# A nanobody against a rotifer 3-oxoacyl-[acyl-carrier-protein] reductase

The target was 3-oxoacyl-[acyl-carrier-protein] reductase from Rotaria sordida, possibly a single domain of it. Such enzymes take part in fatty acid synthesis.

Target sequence: MSRNALVTGAARGIGRAIALHLARDGLNVAVNDIKRSSSGLNKVHQEIEKMGRKSVAITADVSVDKEVETMMQNAAKELGSLDVVVANAGIAQVKPIVDITTEDWDKIFAVNTRGVFL

The binder was a 120-residue nanobody, numbered sequentially along its chain rather than by an antibody scheme.

Starting sequence: QVQLQESGGGLVQPGGSLRLSCTASESISSFERMGWYRQISGKERELVARIETADGSTDYSDSVKGRFTITRDNTKNTVYLQMNSLKRGDTAVYYCNALRITGPVIKSIWGQGTQVTVSS

In silico complex, binder last:
Amino acid sequence: MSRNALVTGAARGIGRAIALHLARDGLNVAVNDIKRSSSGLNKVHQEIEKMGRKSVAITADVSVDKEVETMMQNAAKELGSLDVVVANAGIAQVKPIVDITTEDWDKIFAVNTRGVFL
Amino acid sequence: QVQLQESGGGLVQPGGSLRLSCTASESISSFERMGWYRQISGKERELVARIETADGSTDYSDSVKGRFTITRDNTKNTVYLQMNSLKRGDTAVYYCNALRITGPVIKSIWGQGTQVTVSS
Repeated sequence: MSRNALVTGAARGIGRAIALHLARDGLNVAVNDIKRSSSGLNKVHQEIEKMGRKSVAITADVSVDKEVETMMQNAAKELGSLDVVVANAGIAQVKPIVDITTEDWDKIFAVNTRGVFL
Repeated sequence: QVQLQESGGGLVQPGGSLRLSCTASESISSFERMGWYRQISGKERELVARIETADGSTDYSDSVKGRFTITRDNTKNTVYLQMNSLKRGDTAVYYCNALRITGPVIKSIWGQGTQVTVSS
């Protein structure tokens, strides 16, 4: 059984560690960071695939609501569904946006039977 | 769905040469980069060689510099790895990789791998 996760702020640091640990636990993991971090983000994406899990890297600024919406849609499309979201980007001053969408993201955590969030 | 097919692996003696091929199911000019990785038994995949589509620049791991050469042929949708002066430590499964960027989405595509064995 494979569940699908998205980790924001995943190109380095704590976000990278979370993404890799989720992959080791058997999840497919989409990883996100800002465009400037796309090289490091791609490395994390490839590390996950080397473990035998599905992955995709998606650049997005999580402080921009439209980019978050698009990121969620792309992650769900590429993985087939989205079961878990880890909103790690708060260190980069994205707390207001993450706080605003937390209830929707909590619903995503709670609803695996919806398969495709979009 | 884009597919990558590796070929050219086999058994070779130390000091020998092999050329690996990776043929894509679509134009390789559409990828940001292509490359070769290898998995030595008991280890994780590691970069061997990489070539950028935009400027043709290449990057090699230190362990293969001067011995391996990556090239591409856009007309055959194929990337090659020429492996010279092979050593026993080069024994591995070699994987082709392509990177595609579509808007914000970055995807890696992997081949199934081809075995290279350096043994006398």

The target site combined helical residues, including N42, H45, Q46, E49, K50, N74 and E78, with the strand from V56 to T59. The starting nanobody laid CDR3 along this strand, while its framework residues R45 and W110 met target K50 and E49, respectively.

All structures and effects here were computed, and none was confirmed by experiment. Each candidate was made from, and compared with, the template, meaning the best design up to that point.

## V105→L + S108→D

The CDR3 substitutions V105→L + S108→D gave a poorer predicted binder. V105 had rested against target N74 and E78, and S108 had made a backbone hydrogen bond to target H45. The candidate had no reliable pose, so crowding by leucine or repulsion between aspartate and target E49 remained conjecture.

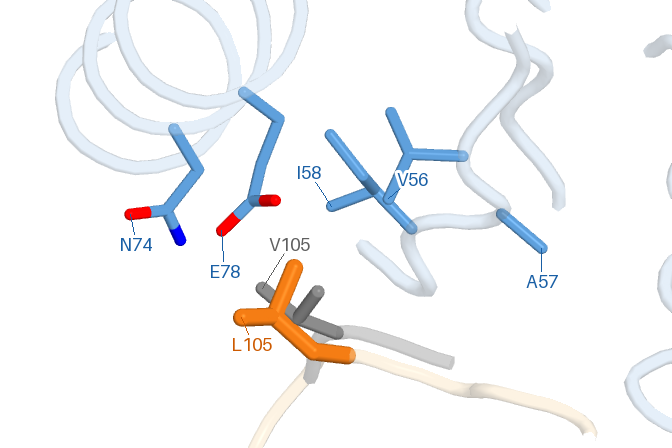
V105→L near target N74 and E78, with the old side chain gray, the new one orange and target residues blue. Only one of the repeated predictions is pictured each time, with dashes for its possible hydrogen bonds; the text goes by what most predictions agree on, which may be fewer bonds.

## R33→Y + R100→K

R33→Y + R100→K was predicted to be beneficial and became the template. In CDR1, arginine had only grazed target N42, whereas tyrosine hydrogen-bonded to target Q46, whose amide suits a hydroxyl partner. Neither residue at CDR3 position 100 made lasting contact. The new bond was the likelier cause, although the substitutions were not separated.

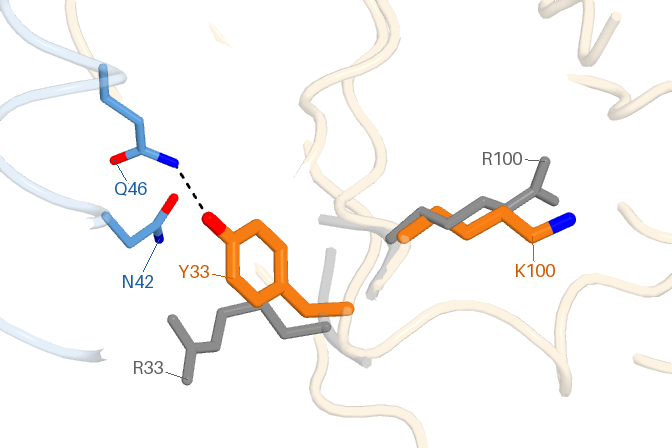
R33→Y + R100→K with target N42 and Q46.

## P104→Y + I106→F

With P104→Y + I106→F, the candidate was a much poorer predicted binder. These CDR3 residues had paired backbone to backbone with target T59 and A57, respectively, and I106 had also packed against A57. No dependable pose emerged. Losing proline's constraint while adding two aromatic rings may have upset the pairing.

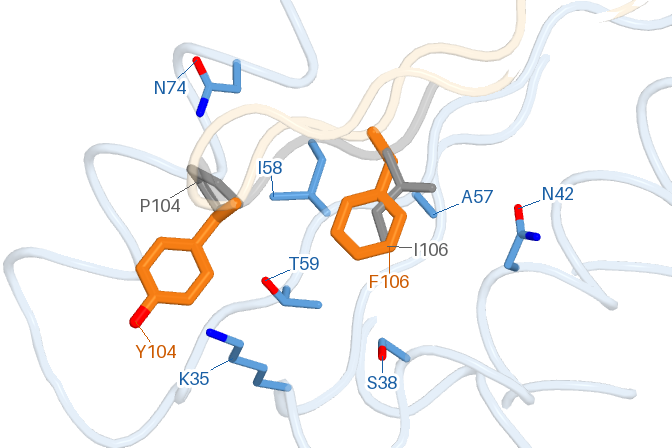
P104→Y + I106→F beside target N42, A57 and T59.

## T53→S + I106→Y

T53→S + I106→Y was predicted to be advantageous, and both were carried forward. CDR2 position 53 had no persistent contact before or after. Y106 kept the backbone bond to target A57 and extended its packing from A57 to S38, N42 and T59. A broad ring with a polar tip plausibly suited these small or polar neighbors, though S53 may have contributed indirectly.

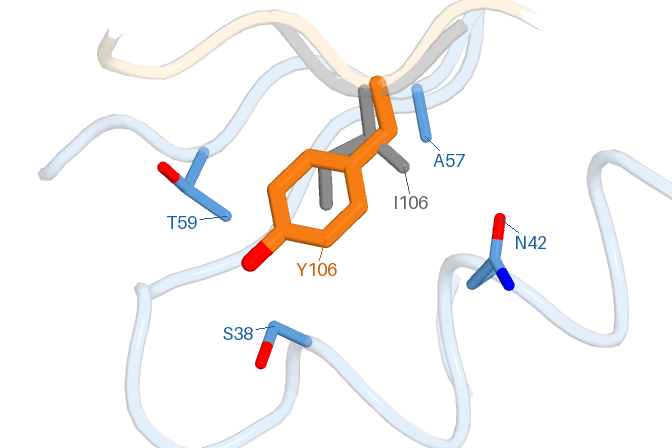
I106→Y among target S38, N42, A57 and T59.

## P104→W + S108→N

The pair P104→W + S108→N was predicted to be strongly deleterious. In the template, P104 held the backbone of target T59, and S108 now hydrogen-bonded to target E49. The model could not place the candidate with confidence, leaving unclear whether the bulky indole or the longer polar side chain mattered more.

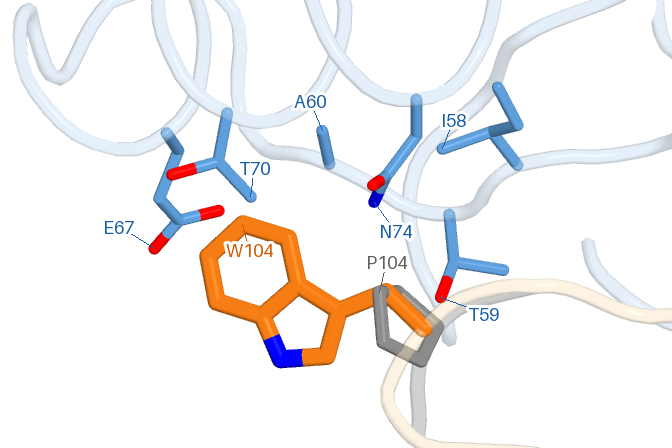
P104→W near target I58, T59 and N74.

## Y106→E + S108→Y

Y106→E + S108→Y made a far poorer predicted binder, with no trustworthy pose. It removed both the ring spanning target S38, N42, A57 and T59 and the serine bonded to target E49. Glutamate would cover that largely uncharged patch poorly, and tyrosine may have been awkward against the helix.

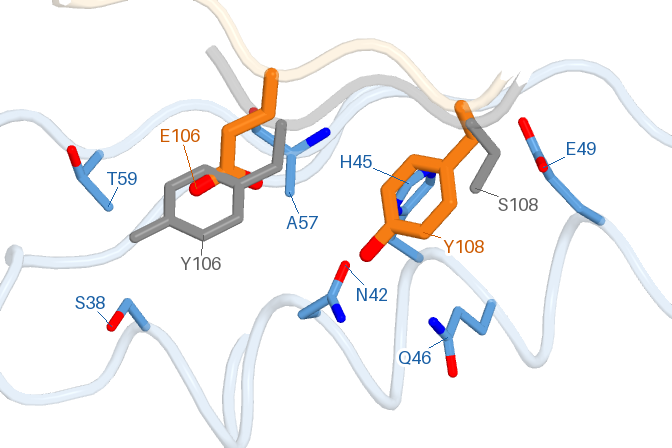
Y106→E + S108→Y with target N42, H45, E49 and A57.

## R50→K + S108→G

R50→K + S108→G yielded a far better predicted binder, which became the template. In CDR2, arginine's marginal contact with target Q46 disappeared with lysine. G108 traded serine's bond to target E49 for a backbone bond to target H45, and framework R45 gained a backbone pairing with target K50. Removing the side chain may have let the nanobody settle against the helix, although the CDR2 substitution could have shared the credit.

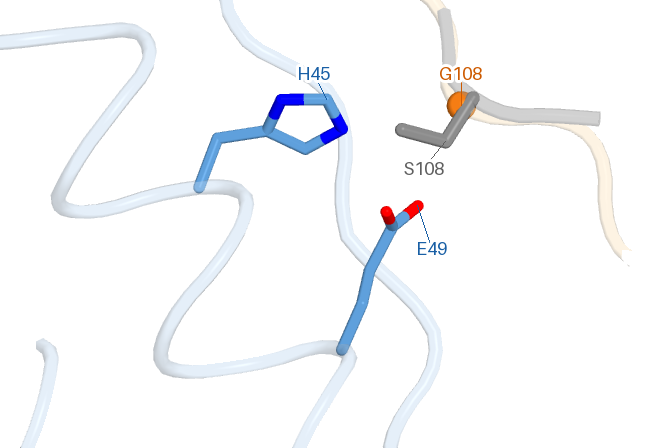
S108→G beside target H45 and E49.

## Y106→F + G108→E

Y106→F + G108→E was predicted to be highly damaging. Without the hydroxyl, F106 retained target S38 and A57 but lost N42. E108 kept the backbone bond to target H45, packed against H45, Q46 and E49, and hydrogen-bonded to Q46. However, framework E44 lost target M51, and framework R45 lost its backbone bond to target K50. The local gains apparently did not offset these losses.

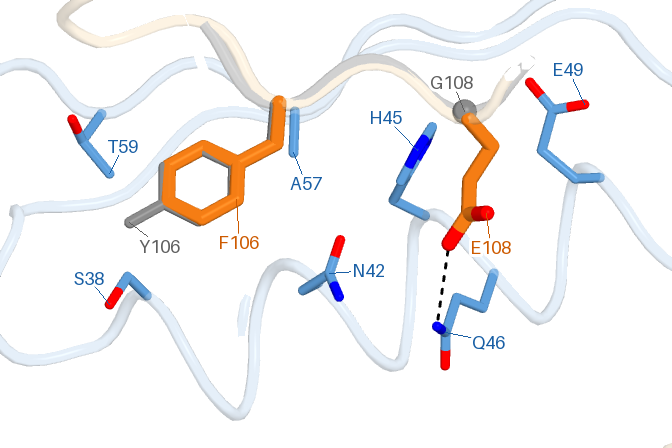
Y106→F + G108→E with target S38, N42, H45, Q46 and E49.

## L99→S + G108→I

The prediction for L99→S + G108→I was deleterious. In CDR3, L99 had brushed target N42 and H45, while serine made no stable contact. I108 packed against target H45, Q46 and E49 but gave up the backbone bond to H45. Binder R45 also stopped packing against target K50, and binder Y106 against target S38, suggesting a shifted fit.

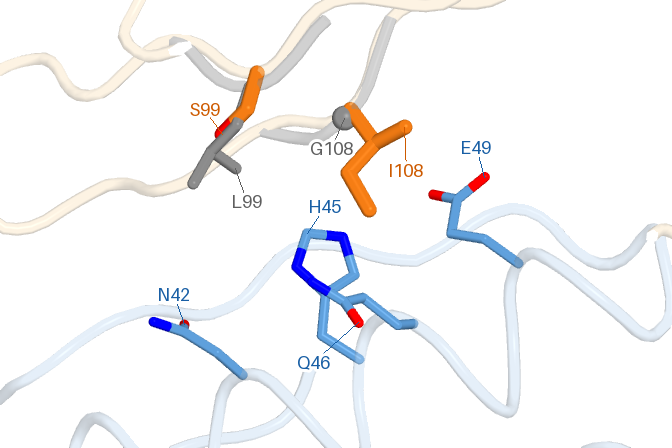
L99→S + G108→I near target N42, H45, Q46 and E49.

## P104→G + K107→E

P104→G + K107→E produced a much poorer predicted binder. Glycine preserved backbone bonding to target T59, and binder V105 gained packing against target I58. In CDR3, however, K107 had packed against target E78 and formed a salt bridge with it, whereas E107 brought two negative charges together. Repulsion was the simplest explanation, perhaps compounded by a more flexible loop.

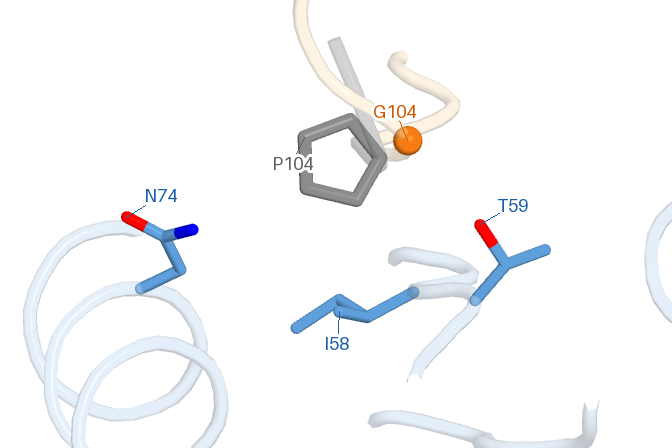
P104→G beside target I58, T59 and N74.

## Y33→R + V105→R

Combining Y33→R + V105→R was predicted to be very damaging, and no convincing pose remained. The reversion removed the tyrosine bonded to target Q46, while a long, charged side chain replaced the valine against target N74. Arginine at 33 had been compatible with a pose in the starting design, casting some suspicion on position 105.

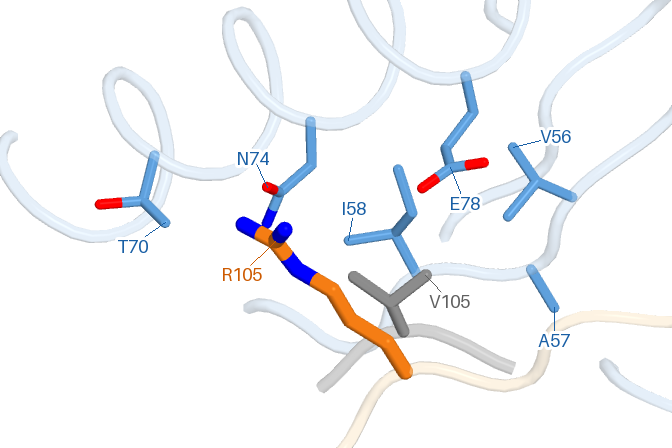
V105→R near target I58, N74 and E78.

## V105→L + Y106→L

V105→L + Y106→L gave a far poorer predicted binder whose placement was uncertain. Valine had contacted target N74, and tyrosine target S38, N42 and A57. Leucine lacks both valine's strand-favoring β-branch and tyrosine's flat, polar-tipped ring, so conserving hydrophobic character was apparently insufficient.

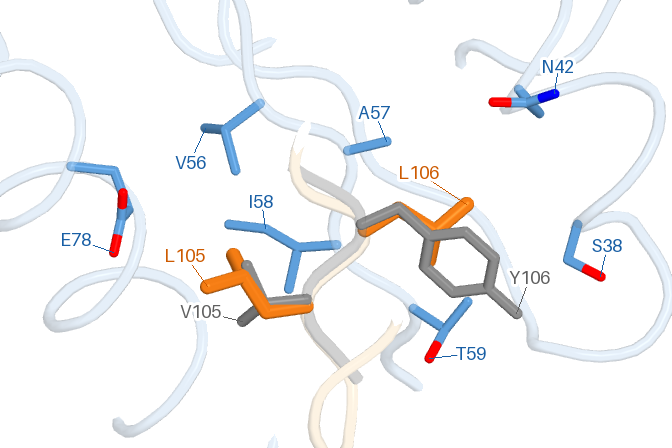
V105→L + Y106→L with target S38, N42, A57 and E78.

## V105→N + Y106→F

For V105→N + Y106→F, the predicted effect was strongly deleterious. The template's contacts here with target N74, S38, N42 and A57 had no reliable counterpart, because the candidate's pose was unresolved. F106 had retained a pose alongside E108, hinting that asparagine, which is polar and less suited to strands, added to the disruption.

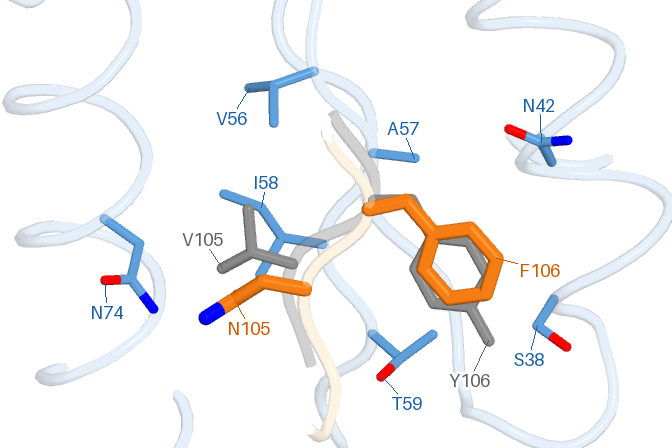
V105→N + Y106→F near target S38, N42, A57 and N74.

## Y33→F + P104→I

The candidate carrying Y33→F + P104→I was a much poorer predicted binder. Lacking a hydroxyl, F33 could not hydrogen-bond to target Q46 and merely skimmed it. I104 kept the backbone pairing with target T59 and added packing against target I58. That hydrophobic contact seemingly did not repay the loss of the hydroxyl, the proline constraint or both.

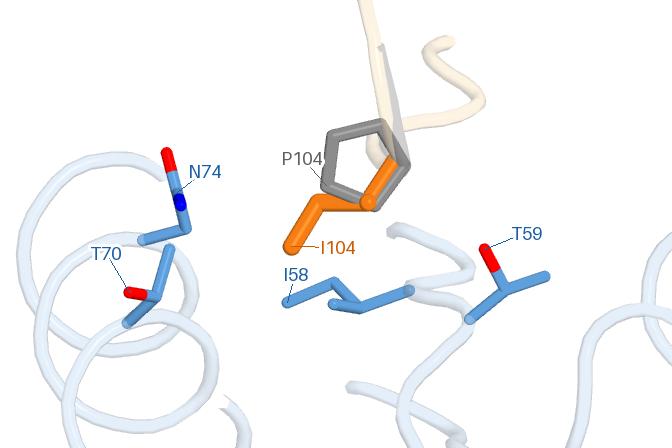
P104→I with target I58, T59 and N74.

## K107→L + G108→I

K107→L + G108→I was predicted to be severely damaging and lacked a credible pose. Leucine could not replace lysine's salt bridge to target E78, and isoleucine added bulk where the backbone had bonded to target H45. Since I108 had cost less when paired with S99, the missing charge probably mattered.

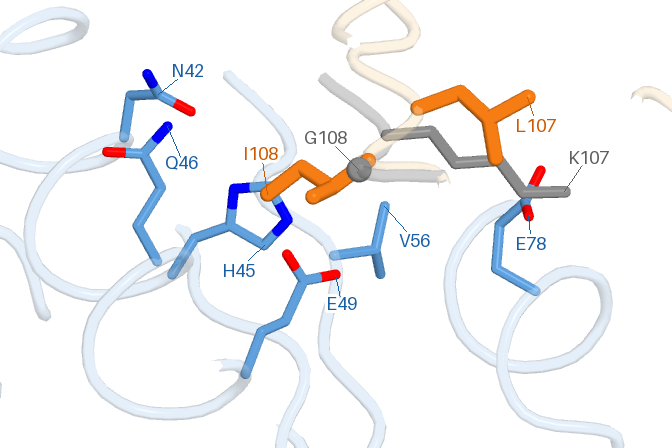
K107→L + G108→I beside target H45, E49 and E78.

## Y106→V + K107→E

Y106→V + K107→E left a far poorer predicted binder, without a well-defined pose. Valine was probably too short to span target S38, N42 and A57 as tyrosine had, and glutamate reversed the charge that had paired with target E78. Their separate effects could not be distinguished.

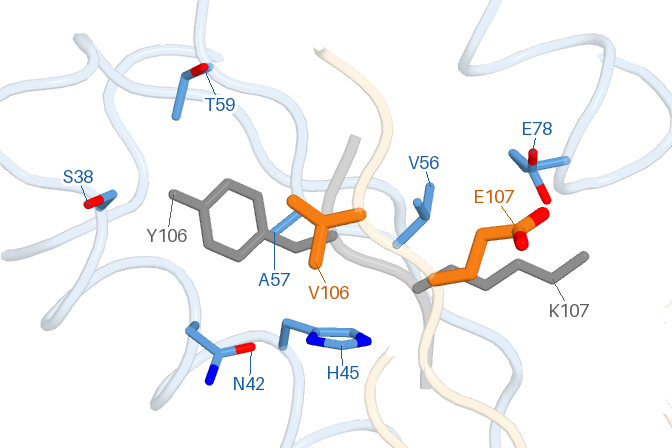
Y106→V + K107→E with target S38, N42, A57 and E78.

## Y33→F + G108→S

Together, Y33→F + G108→S were predicted to be highly deleterious. F33 forfeited the hydrogen bond to target Q46. S108 kept the backbone bond to target H45 and packed against E49, and binder L99 gained contact with target N42. Yet binder Y106 lost N42, and the framework lost its packing against target M51 and its backbone bond to target K50. Even a small side chain at 108 may have altered the seating.

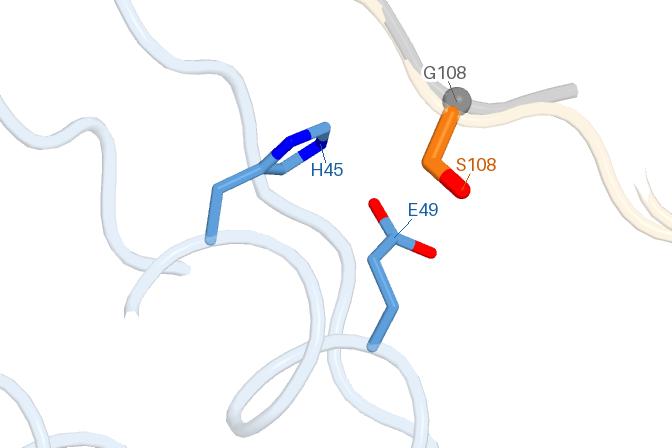
G108→S beside target H45 and E49.

## K107→E + G108→S

K107→E + G108→S resulted in a much poorer predicted binder. E107 replaced the salt bridge to target E78 with a like-charge encounter. S108 exchanged the backbone bond to target H45 for a hydrogen bond to Q46 and packing against E49. The same framework contacts with target K50 and M51 vanished, consistent with position 108 influencing that end of the interface.

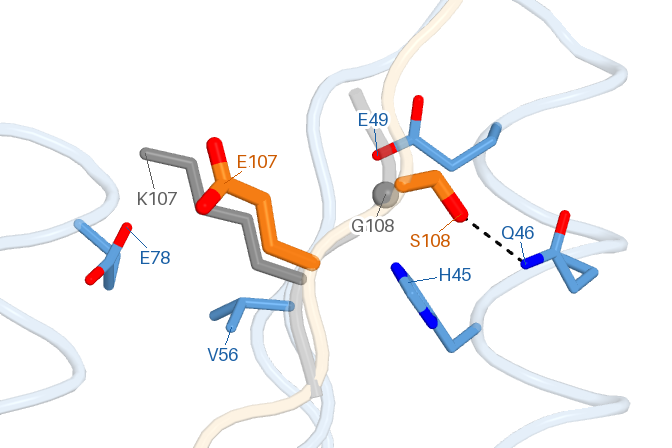
K107→E + G108→S with target H45, Q46, E49 and E78.

## L99→D + Y106→F

L99→D + Y106→F was predicted to be very damaging. Aspartate turned leucine's faint contacts with target N42 and H45 into hydrogen bonds. However, F106 lost target N42, binder E44 lost target M51, and binder K107 no longer packed against target E78. The new bonds may not have repaid the lost packing and the cost of stripping water from a carboxylate.

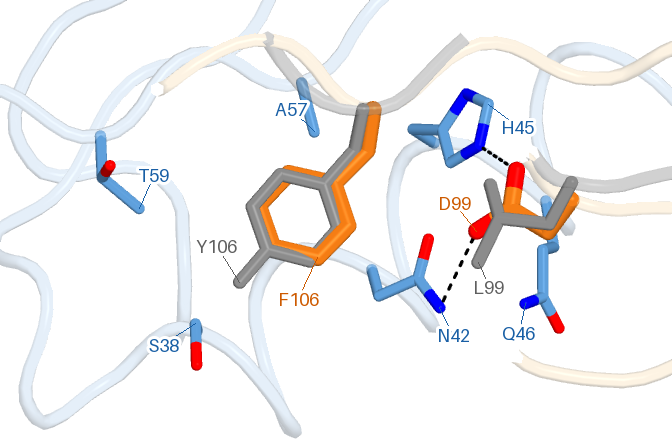
L99→D + Y106→F near target S38, N42, H45 and A57.

## The final design and the target's preferences

The best design carried R33→Y + R50→K + T53→S + R100→K + I106→Y + S108→G. It was a far better predicted binder than the start, with a confidently modelled interface.

Final sequence: QVQLQESGGGLVQPGGSLRLSCTASESISSFEYMGWYRQISGKERELVAKIESADGSTDYSDSVKGRFTITRDNTKNTVYLQMNSLKRGDTAVYYCNALKITGPVYKGIWGQGTQVTVSS

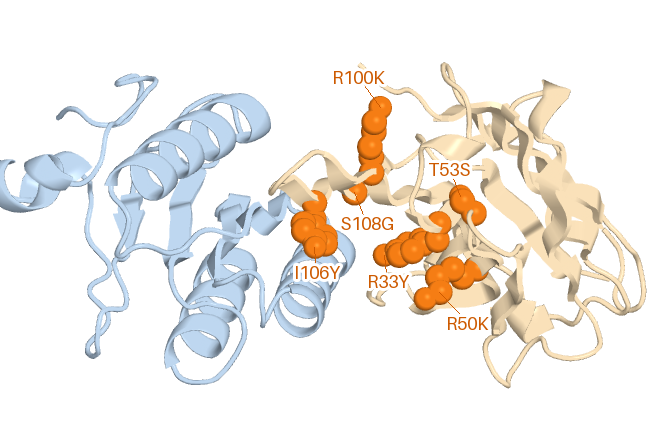
The whole final complex, with the target pale blue, the binder pale orange and side chains differing from the start as orange spheres.

Because substitutions came in pairs, preferences at single positions remained inferences. The predictions favored a CDR3 whose backbone paired with target T59 and A57 through P104 and Y106. They favored compact valine at 105 against target N74, tyrosine at 106 across target S38, N42 and A57, positive lysine at 107 opposite target E78, and glycine at 108 against target H45.

Around that loop, they favored a hydroxyl-bearing ring at binder position 33 for target Q46. In the framework, Y37 and R45 held target K50, E44 met target M51, and W110 engaged target E49. Binder positions 50, 53 and 100 ended without steady contacts and revealed no clear requirement.

The predictions disfavored replacing P104 or V105, removing either tyrosine hydroxyl, placing an acid opposite target E78, and adding a side chain at 108. Extra local contacts were not worth pursuing when they came at the expense of the surrounding fit.